The target is a DUF1761 domain-containing protein from Bacteroidota.

Target sequence: MENLAINHLAVFAAALSDFVVGALWYSPLLFVKVWMKETGITEEKMKKDNALVKYGLTFVFSLIITYNLAFFLGDPMMELSDYLLYSFLAGFGWASMAVGILSLFEMRGWKLMLINWGYVTVAFVVKGLILGLWR

Starting minibinder: LELLKKLFKKLLKMVKDQIKKVKKKIKKAKKAGDEKEAEDNEYDLKTYLGVAAMIEIILAMIDHHEHQ

Modelled complex:
Amino acid sequence: MENLAINHLAVFAAALSDFVVGALWYSPLLFVKVWMKETGITEEKMKKDNALVKYGLTFVFSLIITYNLAFFLGDPMMELSDYLLYSFLAGFGWASMAVGILSLFEMRGWKLMLINWGYVTVAFVVKGLILGLWR
Amino acid sequence: LELLKKLFKKLLKMVKDQIKKVKKKIKKAKKAGDEKEAEDNEYDLKTYLGVAAMIEIILAMIDHHEHQ
Repeated sequence: MENLAINHLAVFAAALSDFVVGALWYSPLLFVKVWMKETGITEEKMKKDNALVKYGLTFVFSLIITYNLAFFLGDPMMELSDYLLYSFLAGFGWASMAVGILSLFEMRGWKLMLINWGYVTVAFVVKGLILGLWR
Repeated sequence: LELLKKLFKKLLKMVKDQIKKVKKKIKKAKKAGDEKEAEDNEYDLKTYLGVAAMIEIILAMIDHHEHQ
């Protein structure tokens, strides 16, 4: 019973952290320029996008991801290092590899795949860190 | 939980420093009459302000829990 108890505040914080990670990862500090070159998406096109729908759906998807990760990491007896390891395995081994498979059939370049894999893996590990520190 | 709060506070400071840098770039671009440079940096500023707001929300959630 307690092994399945979920801290909803931690889940919401971890879901919000995806926005922080994603915005910084695809910012001028890191990878936005390479990402724009590889995708062909211009700054003008990004300014025209419907931000409310995009970020609203992103948060819903992030909540779904985070609740599923919390269920996967649902043993409070595990050490923080186990939370981080299992979050890495889920982020890299499942999510990033699924993105890779789709990217190959969509004929995306290797640079774009590496950028996206990095984001997904870091995002999952940050979620695991939050869930582990806020049990 | 204290470690998590420290990490987000450090990240918020880094983002706020970046906001200051971008604001300087906007000011320089407007002085030079470079409207495109100013517009590009204003978009970046909007992004960084959003990130800072999200970090502040997360910190507020942590603070609320500590006072429960």

All structures and binding outcomes here are computed predictions, not measurements.

The first mutant carries L1F, at the binder's N-terminus. The starting design, which serves as the reference, has no reliably modelled position on the target, so L1 has no known partner. The mutation is predicted to weaken binding. The mutant is no easier to place, leaving no contacts to explain the result.

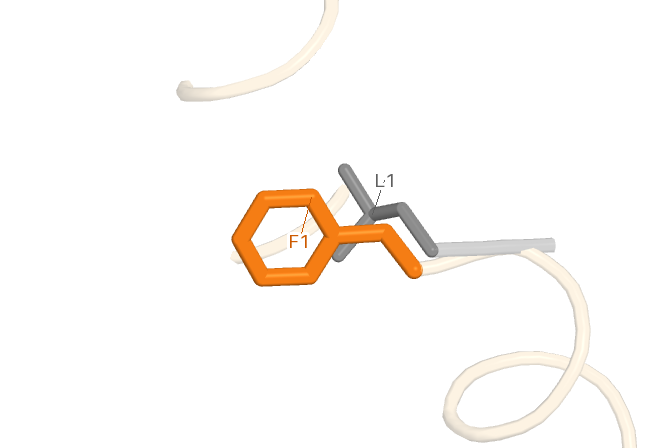
L1F, with the old binder laid onto the new pose and no target residue near enough to draw; close-ups show old side chains in gray, new ones in orange and target residues in blue. Each close-up shows one of several predicted models, with close polar atoms joined by dashes; some don't hold up in repeat predictions, and the text doesn't count them.

L7V shortens a side chain in the binder's first helix, and Y48L removes an aromatic ring from its second. Neither original residue has established contacts. The pair underperforms in silico, and the binding mode remains too uncertain to say why.

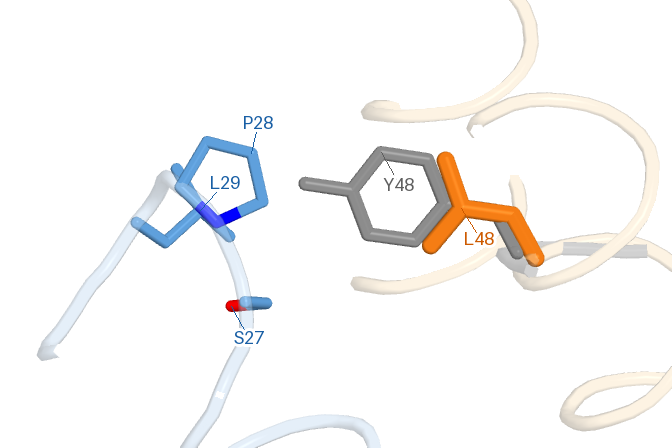
Y48L beside target S27, P28 and L29.

Y48K puts a flexible, positively charged side chain in place of the same tyrosine. This is computed to be unfavorable. With the binder still lacking a dependable placement, the cause is unclear.

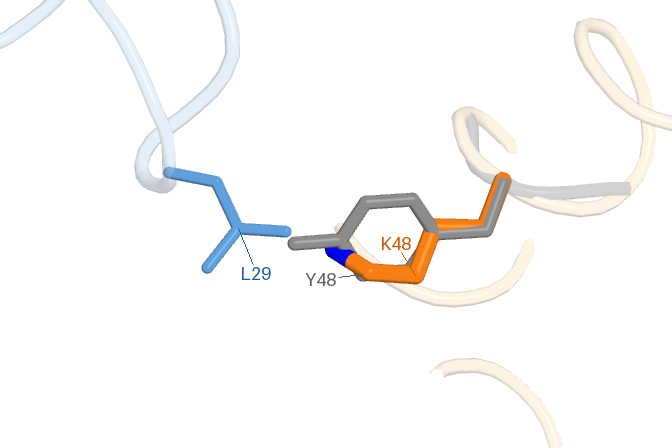
Y48K near target L29, with the old binder laid onto the new pose.

Y43Q exchanges another second-helix tyrosine, also without known partners, for a polar amide. The change is predicted to be harmful. Again, no trustworthy interface emerges to interpret.

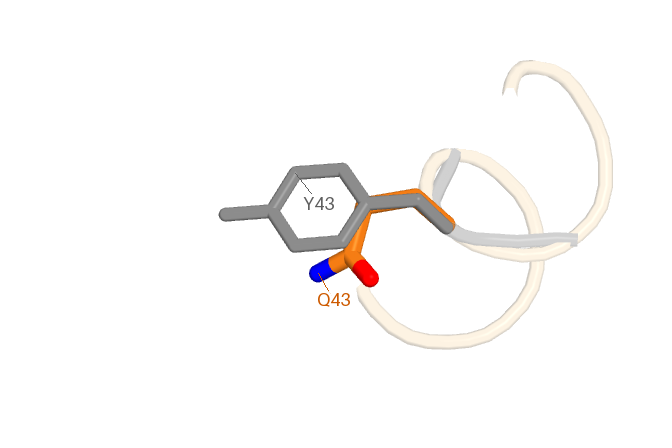
Y43Q, with the old binder laid onto the new pose and no target residue close enough to show.

L1M and D44Y come together, changing the N-terminus and replacing a second-helix acid with an aromatic ring. Neither old residue has defined contacts. This mutant is predicted to strengthen binding greatly and becomes the reference. The binder now has a credible placement: its M1 rests on target W134, while its Y44 lies against target P28, V32 and E43 and hydrogen-bonds to E43. Tyrosine plausibly suits this mixed patch, offering a ring to the nonpolar residues and a hydroxyl to a glutamate that aspartate would repel. The two mutations share the credit.

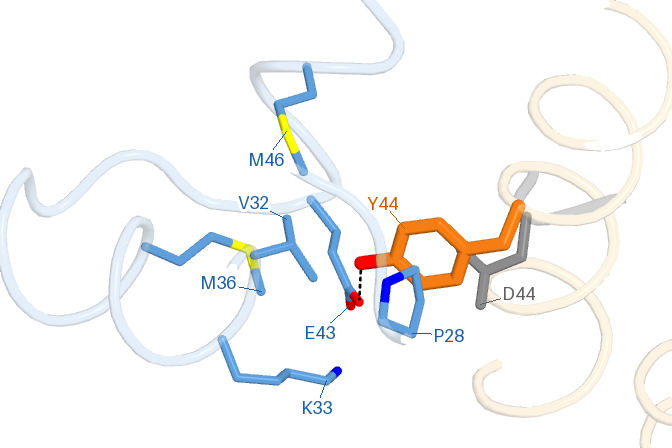
D44Y among target P28, V32, K33, M36, E43 and M46.

M1D puts a charge on the residue touching target W134, and I58V trims a second-helix residue that meets target L16 and S17. The combination is computed to be highly unfavorable. The binder can no longer be placed reliably, perhaps because hydrophobic contact is reduced at two sites at once.

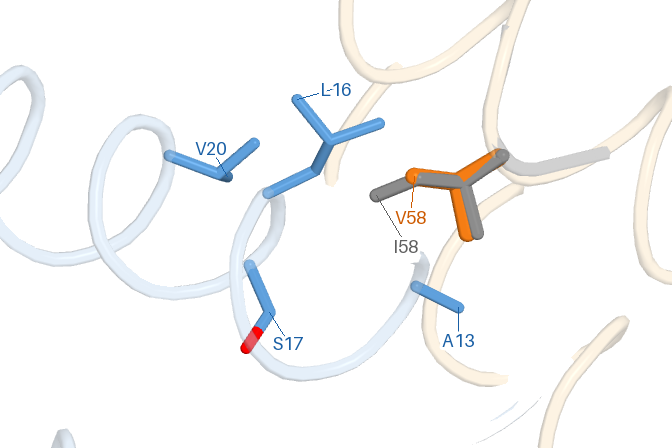
I58V near target A13, L16, S17 and V20.

M54I alters a second-helix residue that sits against target L16, F19 and V20. It outperforms the reference in silico and is carried forward. I54 keeps the same partners, so the contacts alone do not explain the gain. A stiffer, branched side chain may fit this hydrophobic patch more snugly than methionine.

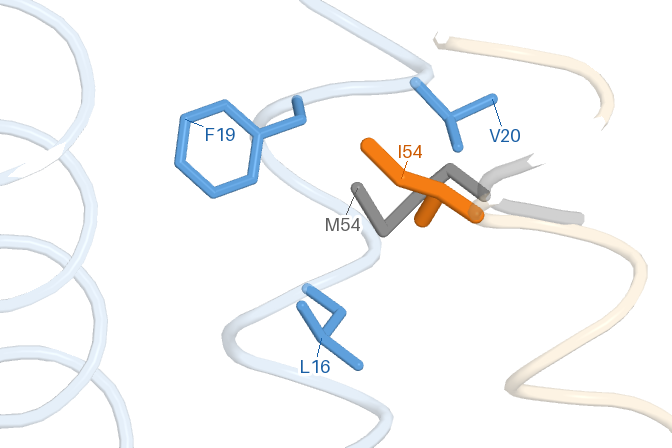
M54I against target L16, F19 and V20.

The next mutant combines D40H and H65F in the second helix. Binder D40 forms a salt bridge with target K47, but also touches target E43 and lies near the like charges of both E43 and E44. Binder H65 touches target W134. Predicted binding is about the same, and the reference stays. H40 hydrogen-bonds to target E43, binder E39 takes over the bridge to K47, and F65 adds target L9. Binder Y44, however, loses its hold on E43, so gains and losses may cancel.

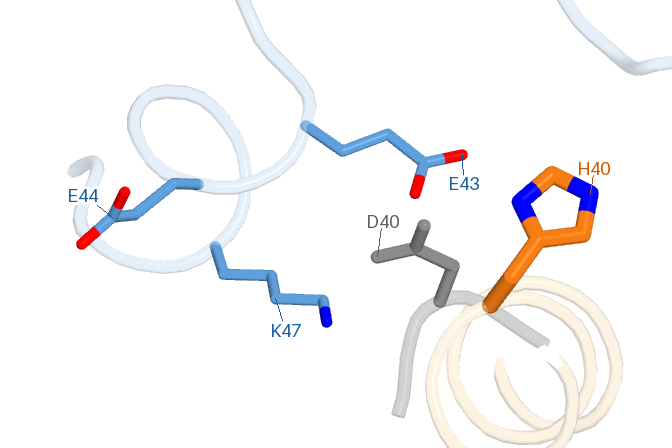
D40H beside target E43, E44 and K47.

Q18E charges a first-helix residue in contact with target L29, while H64F changes a second-helix residue with no steady partner. Together they are predicted to be helpful, and both enter the reference. E18 still touches L29, and F64 only grazes target L9. A little extra hydrophobic contact may help, but these small differences do not clearly account for the result.

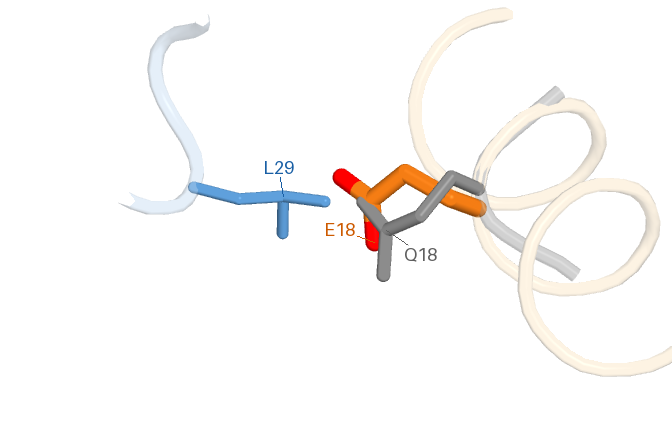
Q18E next to target L29.

F8H changes a first-helix ring that leans on target I130, and I54L shifts the branch point of the residue facing target L16, F19 and V20. The pair is predicted to weaken binding sharply. H8 has no steady contact, and both L54 and binder I58 lose target L16. Side-chain shape may matter at 54, although the more polar residue at 8 could also be responsible.

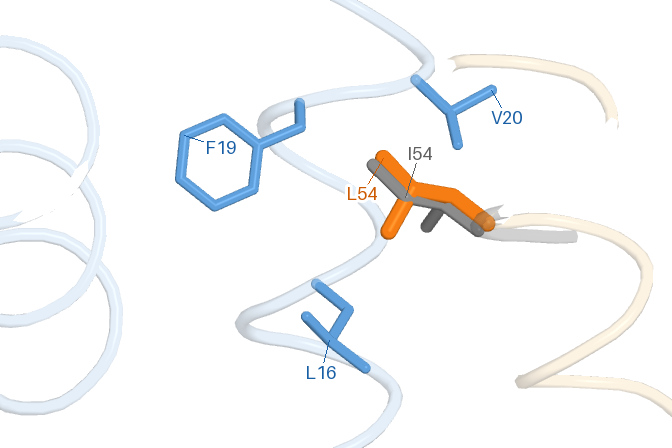
I54L near target L16, F19 and V20.

E18L makes the binder's contact with target L29 hydrophobic, while I58Q makes its contact with target A13 and L16 polar. This mutant underperforms badly in silico. Its placement becomes uncertain, as happened when I58V came with M1D. Position 58 may need a full-sized hydrophobic side chain, though neither mutant tests it alone.

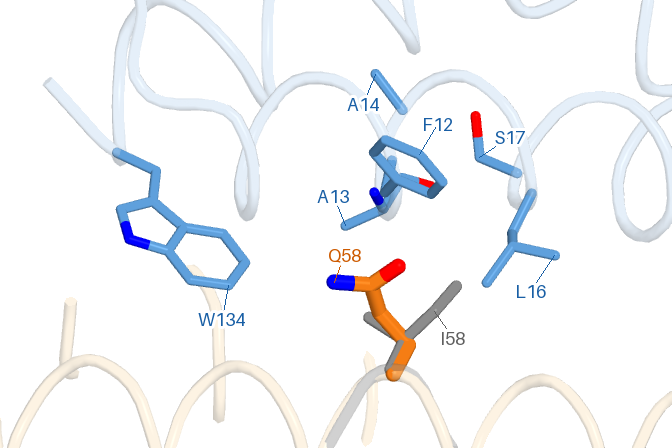
I58Q near target F12, A13, A14, L16, S17 and W134, with the mutant laid onto the earlier design's pose.

F8L and V51A shrink two binder residues, which touch target I130 and V20, respectively. The pair is computed to be favorable and becomes the new reference. L8 has no steady partner, so the I130 contact appears dispensable, while A51 still reaches V20. Elsewhere, binder V15 gains target L24, binder Y44 touches target V32 again, and binder Y48 hydrogen-bonds to target S27. Less bulk may let the helices settle more closely, but neither mutation can be singled out.

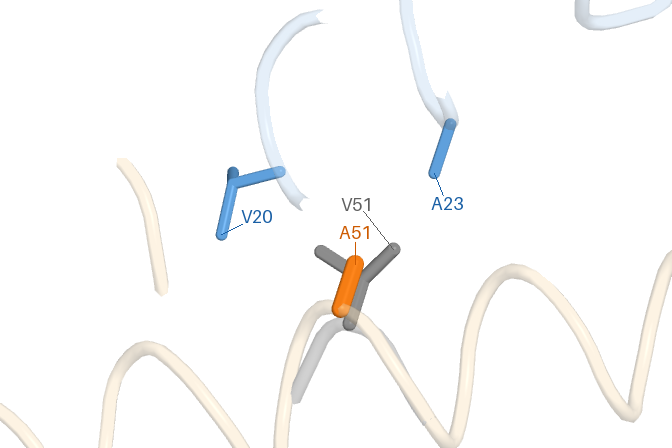
V51A beside target V20 and A23.

K36E reverses a second-helix charge that forms salt bridges with target E43 and E44. It comes with Y44A, which removes the ring lying on target P28, V32 and E43, along with its hydrogen bond. The mutant is predicted to weaken binding. E36 has no steady partner, A44 keeps only P28, and binder D40 and Y43 both lose target K47. Charge repulsion and lost ring contact probably loosen this region.

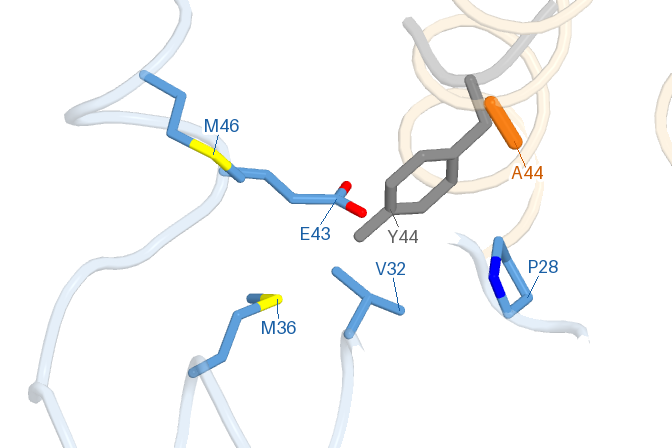
Y44A near target P28, V32, M36, E43 and M46.

Y44F removes just the hydroxyl that bonds to target E43, and I55A shortens a second-helix residue resting on target V20. The combination is predicted to be very harmful. F44 keeps the ring's contacts without the hydrogen bond, A55 hardly reaches V20, and binder Y48 loses target L24. New contacts from binder L11 to target V20 and from binder I58 to target S17 suggest a shift that fails to make up for these losses.

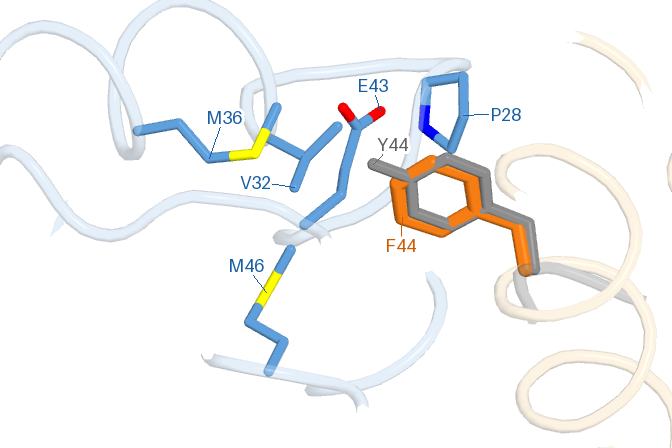
Y44F among target P28, V32, M36, E43 and M46.

K36E returns with Y44Q, again changing the binder lysine paired with target E43 and E44 and the tyrosine spanning target P28, V32 and E43. This is computed to be strongly unfavorable. E36 finds no steady partner, Q44 retains only P28, and binder Y48 loses target L24 and its hydrogen bond to S27. Glutamine fares worse than alanine did alongside K36E, suggesting that hydrogen-bonding ability alone cannot stand in for the ring.

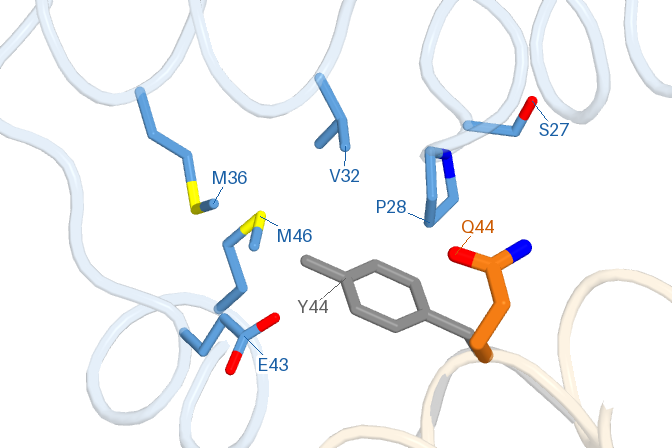
Y44Q near target S27, P28, V32, M36, E43 and M46.

L3Y enlarges a first-helix residue touching target L133, and Y44F again deletes the hydroxyl bonded to target E43. The mutant underperforms in silico. Y3 gains no new partner, while F44 keeps target P28 and V32 but loses E43 entirely. The missing hydroxyl is a plausible cause. The setback is milder than with Y44F and I55A, hinting that shortening I55 carries its own cost.

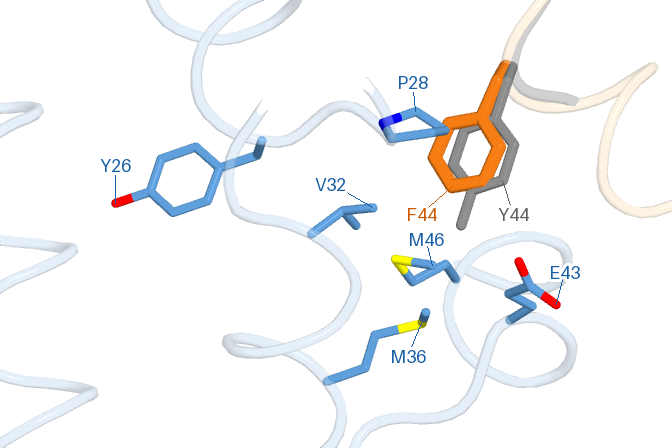
Y44F beside target Y26, P28, V32, M36, E43 and M46.

D40N neutralizes the binder aspartate that pairs with target K47 but sits close to target E43 and E44. It is predicted to be harmless, with no clear gain, and is not kept. N40 hydrogen-bonds to both E43 and K47, while binder K36 loses its salt bridge to E43. Relief from repulsion may be offset by the lost charge pairs.

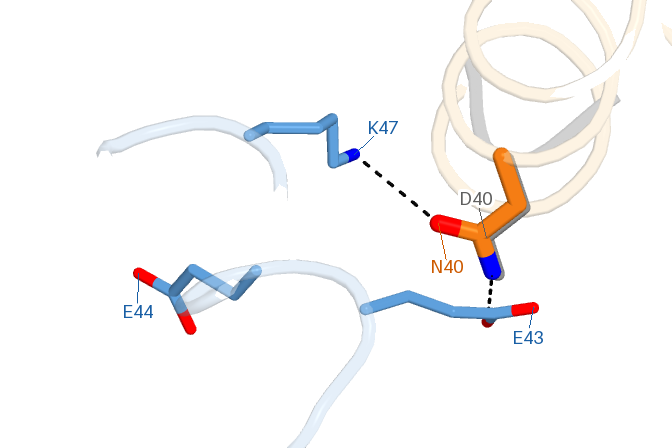
D40N beside target E43, E44 and K47.

Y44F is now paired with Y48S. Binder Y44 touches target P28, V32 and E43, and binder Y48 touches target L24 and S27; they hydrogen-bond to E43 and S27, respectively. A large weakening of binding is predicted. F44 keeps only P28, S48 has no steady contact, binder V15 loses L24, and binder D40 loses target K47. Serine has a hydroxyl but probably lacks the reach and surface to replace tyrosine.

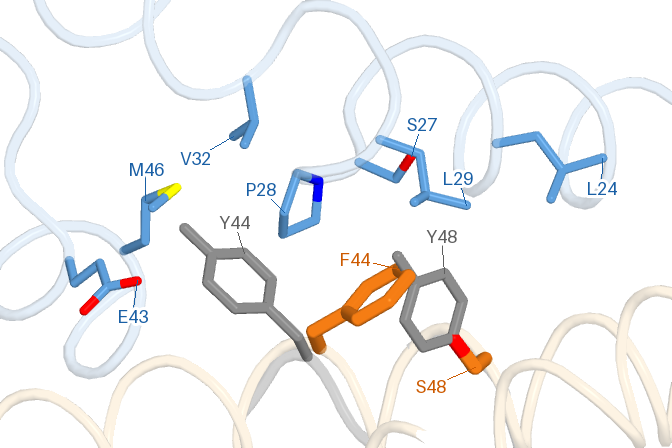
Y44F and Y48S near target L24, S27, P28, L29, V32, E43 and M46.

Y48R replaces the binder ring that meets target L24 and S27, while I62A shortens a second-helix residue lying on target W134. The pair is computed to be highly unfavorable. R48 instead touches target A23 and hydrogen-bonds to its backbone, and A62 still meets W134, presumably with less surface. Binder L11 replaces V15 against target L24, and binder Y43 loses target M46. Arginine may suit this uncharged patch poorly, though I62A could share the blame.

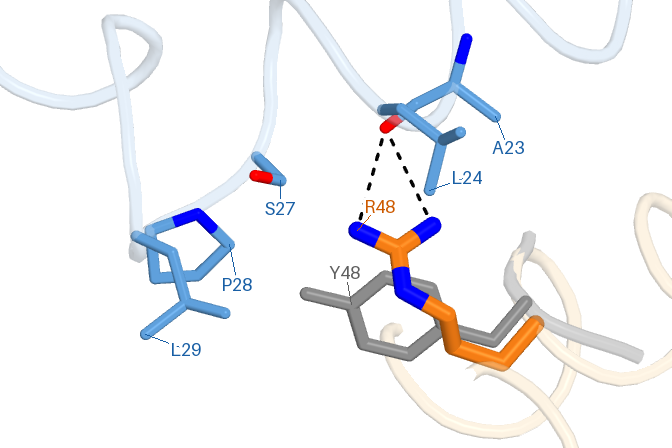
Y48R near target A23, L24, S27, P28 and L29.

The best design is the reference established by F8L and V51A, carrying L1M, F8L, Q18E, D44Y, V51A, M54I and H64F. It is predicted to bind far more strongly than the start, with a confidently modelled interface.

Final sequence: MELLKKLLKKLLKMVKDEIKKVKKKIKKAKKAGDEKEAEDNEYYLKTYLGAAAIIEIILAMIDFHEHQ

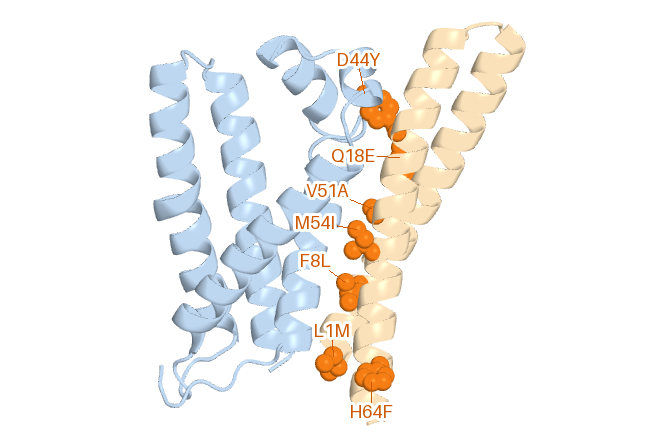
The final complex, with the target in pale blue, the binder in pale orange and side chains that differ from the start as orange spheres.

The predictions favor a helix that presents a well-fitted hydrophobic stripe to this target. Binder A51, I54, I55, I58 and M61 cover target L9, F12, A13, L16, F19 and V20. Isoleucine at 54 is the only improvement isolated by a single mutation; the best design also has a small residue at 51 and full-sized ones at 55 and 58. Binder M1, L3, L4, I62 and H65 gather around target L133 and W134.

Further along the target, the predictions favor tyrosines at binder positions 44 and 48. Their rings cover target P28 and V32, and L24, respectively, while their hydrogen bonds reach target E43 and S27. Binder V15 adds to the L24 contact, Y43 meets target M46 and K47, and a positive residue at 36 complements target E43 and E44. Binder position 40 appears tolerant, accepting aspartate, asparagine or histidine.

The computed results argue against shrinking I55 or I58, adding polar groups to the hydrophobic contacts at 1 or 58, reversing the charge at 36, and replacing Y44 or Y48. Most of these warnings rest on paired mutations, so the overall pattern is firmer than the verdict on any one residue.